Point mutations in a minibinder against a DUF3015 domain-containing protein

The target was a DUF3015 domain-containing protein from Hyphomonadaceae.

Target sequence: MCLLAVASCEQETSERHSSAGINETQIRLIANDLAVEKGMNLLCEANGEDNLSTFMEELRHSGISKEVRESIAADSVVMMNKISTEEPEYICTPEMFESSAIRVAEARKKWDEMRGITQ

Starting binder sequence: EEKEIFEYLLEYLRSSRSFFFDPAFIKRLSSNSSSSSFRFFRASSLSGASENSEEIFLRVLERLEKSKMSEEKKIKLLTILLELLKIIN

Every structure and effect described here came from computational prediction, and none was measured.

In the first round, K73T was predicted to leave the binder far less able to bind the target. Lys73, in the binder's fifth helix, had only grazed the target's Leu43 and Ser84, yet with threonine there the complex could not be modelled with confidence. Such marginal contacts did not explain the loss, although the length or charge of lysine may have mattered.

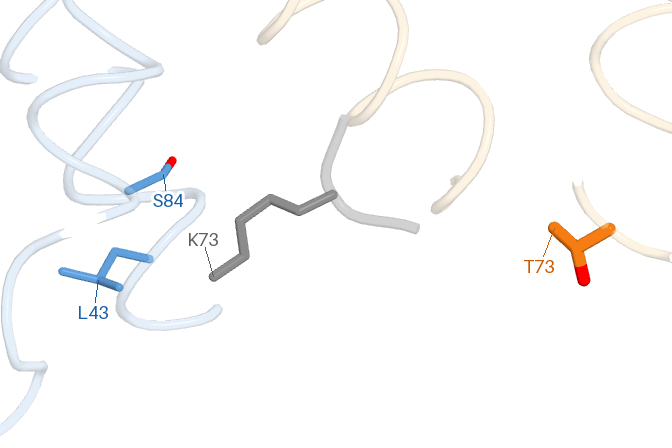
K73T laid onto the parent's pose near target Leu43 and Ser84, with the old side chain in gray, the new one in orange and target residues in blue. The close-ups each come from a single predicted structure, whose polar contacts are dashed; a bond that most other predictions lack is treated as absent in the text.

Predicted engagement of the target waned sharply with I56Q. Ile56, in the fourth helix, had rested against the target's Glu70 and Ala74, and the variant had no reliable placement. A polar amide was probably a poor substitute for a branched hydrocarbon on this patch.

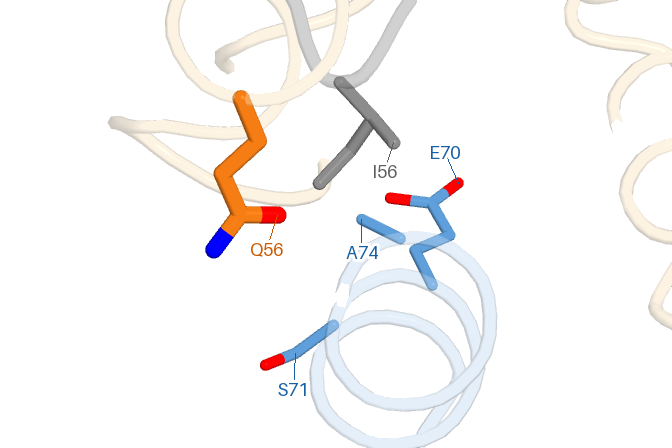
I56Q with target Glu70, Ser71 and Ala74.

Where K76R was made, modelled affinity fell steeply. Lys76 of the fifth helix had lain against the target's Leu42, whereas the arginine variant found no convincing pose. Since charge was conserved, the broader guanidinium group may have fitted badly beside the leucine.

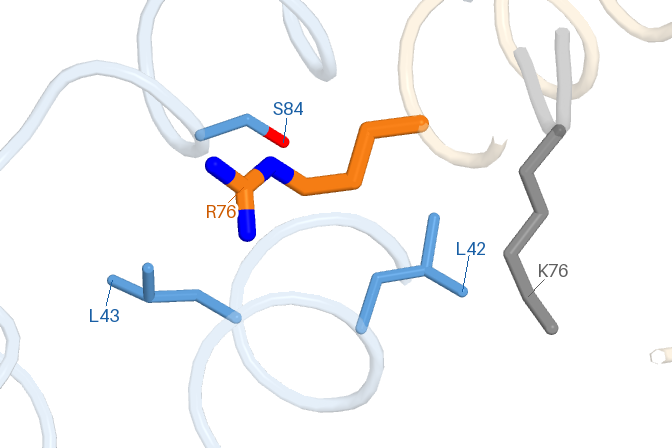
K76R laid onto the parent's pose, with target Leu42, Leu43 and Ser84.

Compared with the parent sequence, still the starting design, L84F was predicted to bind better. Leu84, in the fifth helix, had only brushed the target's Leu52, Ser53, Met56, Ala73 and Val77. Phenylalanine packed against all of these and against Lys38, suggesting that its ring filled a largely hydrophobic pocket that leucine had left partly empty. Although the binder's Ile80 lost contact with target Leu42, this variant became the parent sequence.

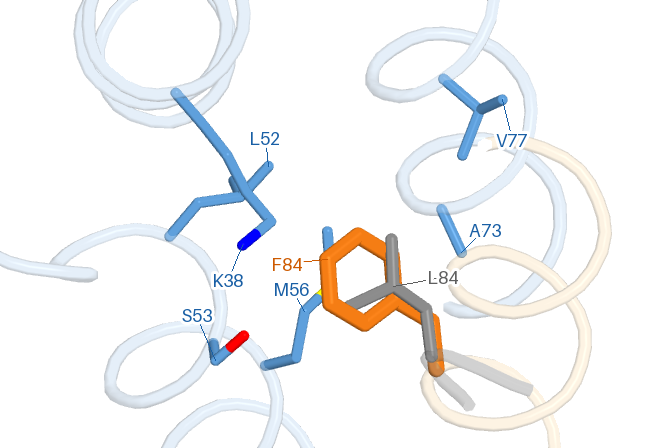
L84F among target Lys38, Leu52, Ser53, Met56, Ala73 and Val77.

The S67G mutation seemed to hurt predicted binding severely. Ser67, in the loop between the fourth and fifth helices, had formed a hydrogen bond with the target's Asn81. Glycine removed the hydroxyl group and may also have loosened the loop, and either could explain why no dependable complex emerged.

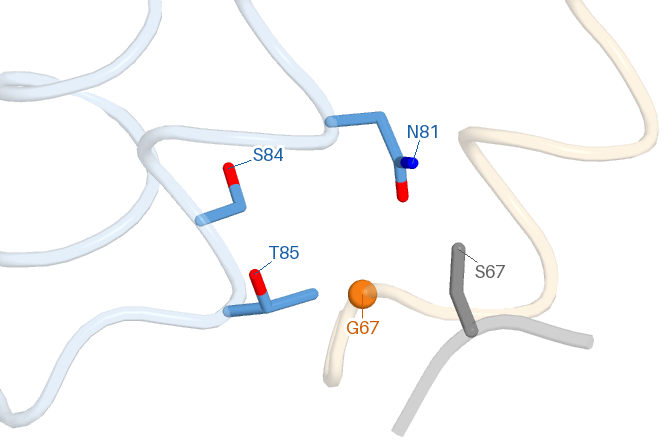
S67G laid onto the parent's pose, with target Asn81, Ser84 and Thr85.

The N89Y variant was expected to be much less able to bind. In the parent, the binder's C-terminal Asn89 lay against target Lys66 and made a hydrogen bond with Glu70. With tyrosine the binding mode was unresolved, perhaps because a bulky ring could not reproduce the short polar link of the amide.

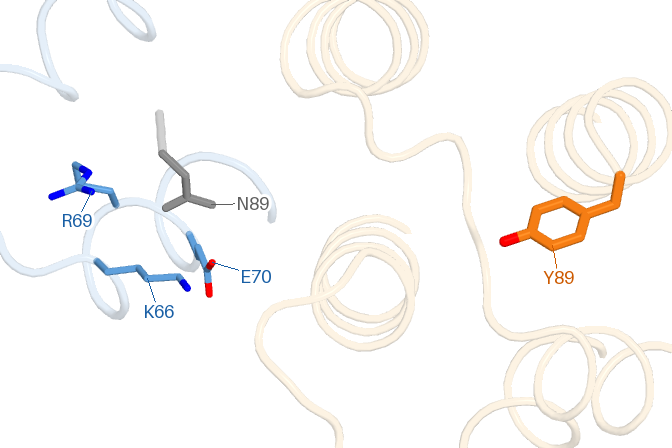
N89Y laid onto the parent's pose, with target Lys66, Arg69 and Glu70.

Computed engagement persisted essentially unchanged with K73R. Lys73 had skimmed the target's Leu42 and Leu43, while arginine formed hydrogen bonds with Asn81 and Ser84. The binder adopted a different pose, however, so these bonds were not simple additions to the existing interface. Taken with the threonine result, this suggested a preference for a long, basic side chain. The parent sequence was retained.

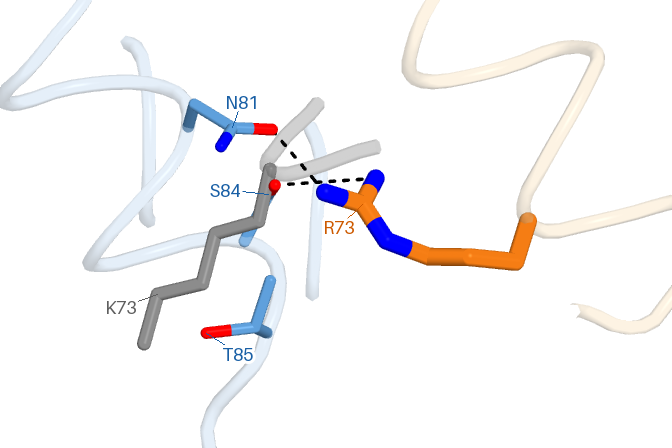
K73R with target Asn81, Ser84 and Thr85, the earlier binder laid onto the new pose.

With I87V, predicted affinity dropped heavily. Ile87, near the end of the fifth helix, had packed against the target's Met56 and Glu57, and the valine variant could not be placed reliably. Valine is only a methylene group smaller, so this contact appeared to depend on the full reach of isoleucine.

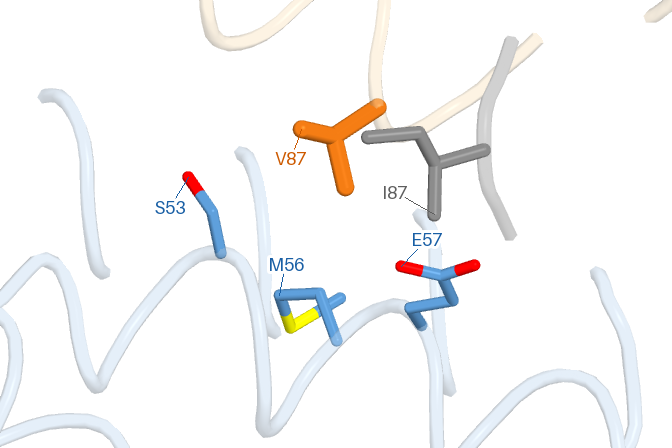
I87V with target Ser53, Met56 and Glu57.

Against the same parent, I87Q was also predicted to bind far worse and gave no trustworthy pose. Glutamine offered length, but presented a polar end where isoleucine had met target Met56 and Glu57. The two substitutions implied that both shape and nonpolar character mattered here.

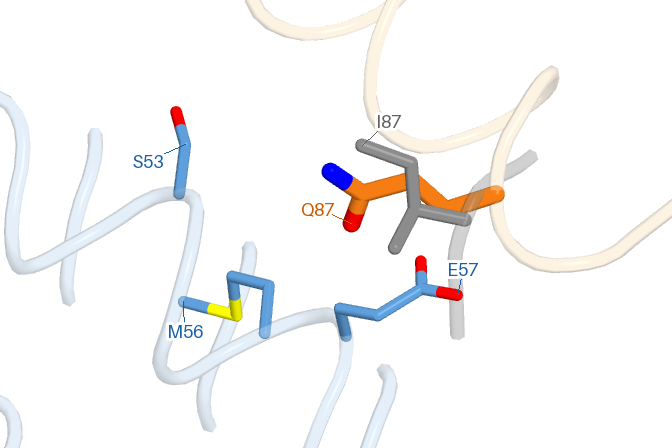
I87Q laid onto the parent's pose, with target Ser53, Met56 and Glu57.

The L61I mutation appeared to hurt modelled binding, though less drastically. Neither leucine nor isoleucine at this fourth-helix position made a lasting contact with the target. In the variant, the binder's Arg63 came close to the target's like-charged Lys82. The effect was therefore probably indirect, with the β-branched side chain perhaps shifting the helix.

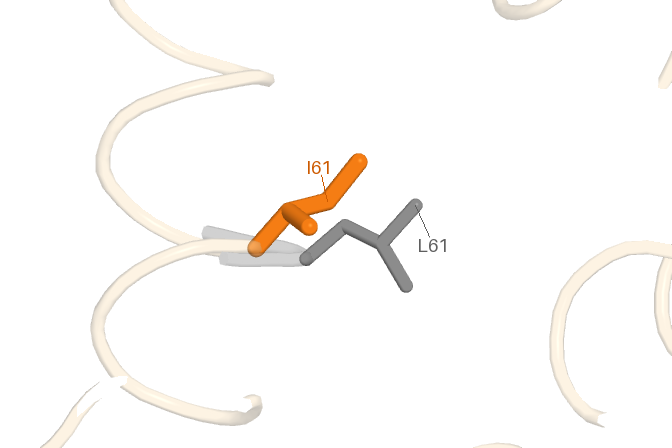
L61I, with no target residue near enough to be drawn.

I80E was predicted to leave the binder much less capable of binding. Ile80 of the fifth helix had packed against the target's Lys38 and Met80, and glutamate yielded no credible complex. A carboxylate might in principle have paired with the lysine, but the result suggested that nonpolar contact with the methionine and the lysine's hydrocarbon stem was worth more.

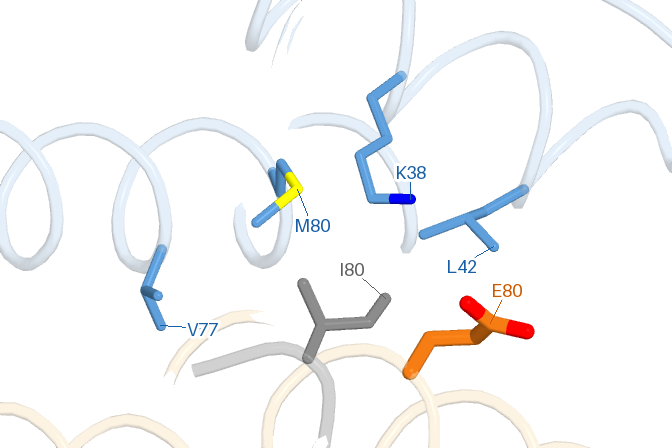
I80E with target Lys38, Leu42, Val77 and Met80.

Modelled engagement of the target intensified with L81F. Leu81, in the fifth helix, had packed against target Val77, and phenylalanine extended this contact to Ala73 and Ala74. The small alanine side chains plausibly left room for a ring to lie against the target helix. Elsewhere, the binder's Ile56 gained contact with target Ser71, and its Asn89 formed a hydrogen bond with target Arg69. The mutation joined L84F in the parent sequence.

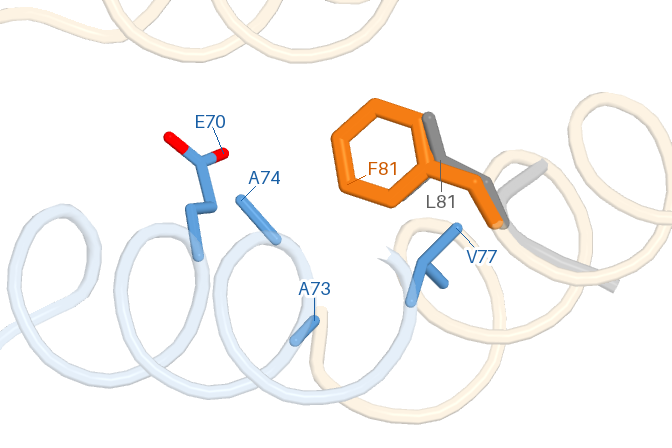
L81F with target Glu70, Ala73, Ala74 and Val77.

Where M69I was introduced, predicted affinity climbed. Met69, in the loop before the fifth helix, had rested on the target's Ser84. Isoleucine kept that contact and added Thr85, while the binder's Lys76 again packed against target Leu42. The stiffer, branched side chain may have seated the loop more snugly. M69I was carried forward with both phenylalanines.

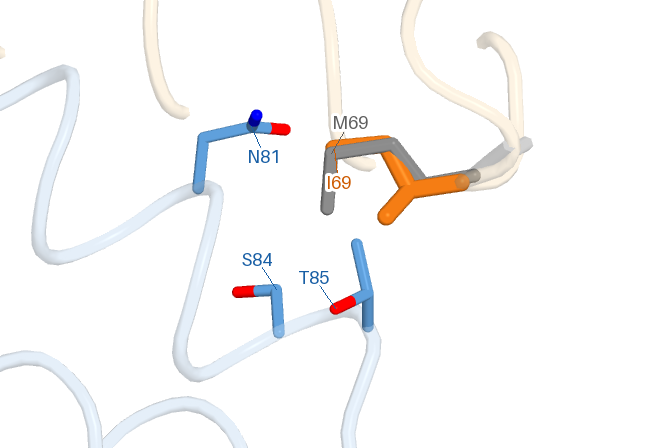
M69I with target Asn81, Ser84 and Thr85.

Relative to this new parent, K73E was predicted to bind far worse. Lys73 had made only glancing contact with target Leu43, but with glutamate the binder's position became uncertain. Arginine had been tolerated on an earlier parent and threonine had not, so a positive charge seemed important, although the contacts did not reveal why.

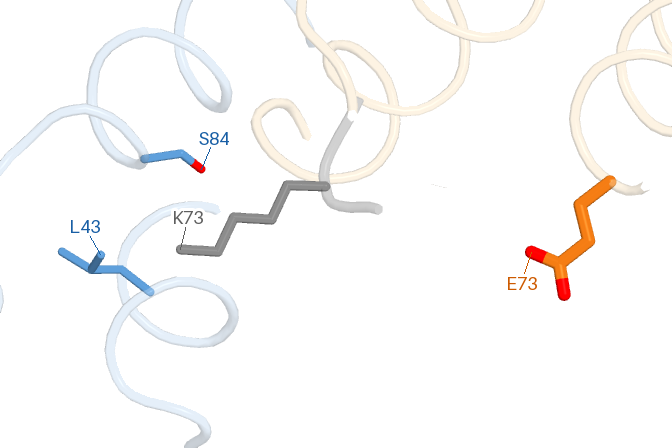
K73E laid onto the parent's pose, with target Leu43 and Ser84.

The R59K mutation seemed to do great harm to predicted binding. Arg59, in the fourth helix, had formed a salt bridge with the target's Asp75, and the lysine variant lacked a well-defined pose. Charge alone was apparently insufficient, perhaps because the bridge needed the reach and paired hydrogen bonds that arginine can offer.

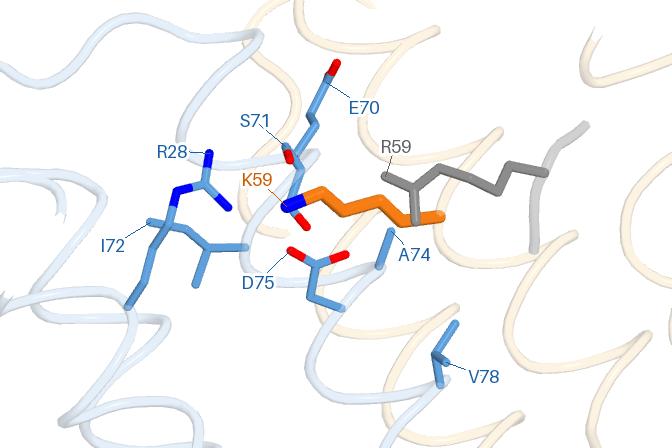
R59K laid onto the parent's pose, with target Asp75 and nearby residues including Arg28, Ser71 and Val78.

The S50T variant was expected to be far less able to bind. Ser50, in the loop before the fourth helix, had no persistent contact with the target, yet threonine left the complex poorly determined. The contacts offered no explanation, though the extra methyl group might have disturbed the loop.

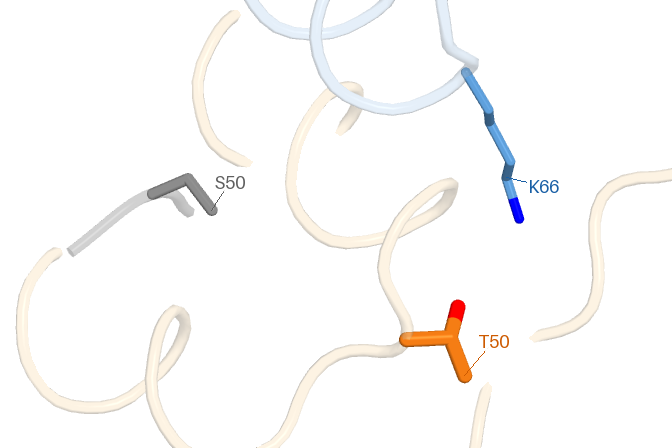
S50T laid onto the parent's pose, with target Lys66.

Predicted engagement weakened greatly with R59E, for which no reliable arrangement was found. Glutamate replaced the binder's salt-bridging Arg59 with a charge that would be expected to repel target Asp75. Since lysine had fared poorly too, losing arginine itself may have been enough to account for the decline.

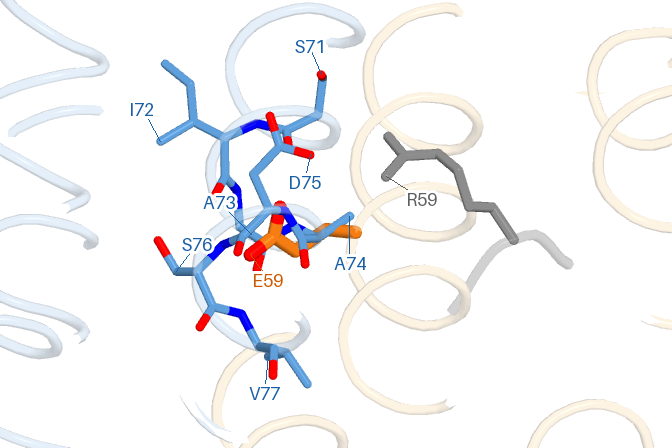
R59E laid onto the parent's pose, with target Asp75 and its neighbours from Ser71 to Val77.

The best design overall combined L84F, L81F and M69I. It had a confidently modelled interface and was predicted to bind far better than the starting design.

Final binder sequence: EEKEIFEYLLEYLRSSRSFFFDPAFIKRLSSNSSSSSFRFFRASSLSGASENSEEIFLRVLERLEKSKISEEKKIKLLTIFLEFLKIIN

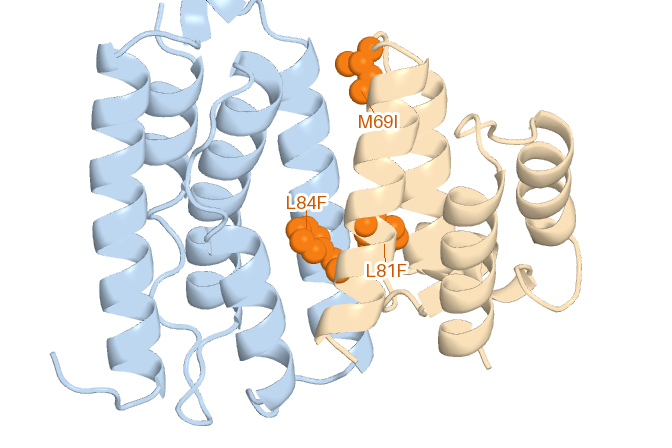
The final complex, with the target in pale blue, the binder in pale orange and the side chains that differ from the start as orange spheres.

The predictions favored a binder that covered the target's nonpolar surface closely. They preferred phenylalanine at binder position 84, in the pocket around target Leu52, Met56 and Val77, and at position 81, over target Ala73, Ala74 and Val77. Isoleucine was the best residue tested at binder positions 56, 69, 80 and 87. Around this core, the models favored the binder's Arg59 opposite target Asp75, its Ser67 at target Asn81, its Asn89 at target Arg69 and Glu70, and its Lys76 against target Leu42, with a basic residue at position 73. Binder Ser53, Val60, Arg63, Leu64, Leu77, Leu85 and Ile88 also contacted the target but were not varied.

The predictions disfavored polar or acidic replacements for the packing isoleucines, a shorter side chain at binder position 87, and the loss of charge at position 73. Even conservative mutations were costly in the models, both at the interface, as with R59K and K76R, and away from it, as with S50T and L61I. Every predicted gain came from exchanging one hydrophobic residue for another that reached more of the target.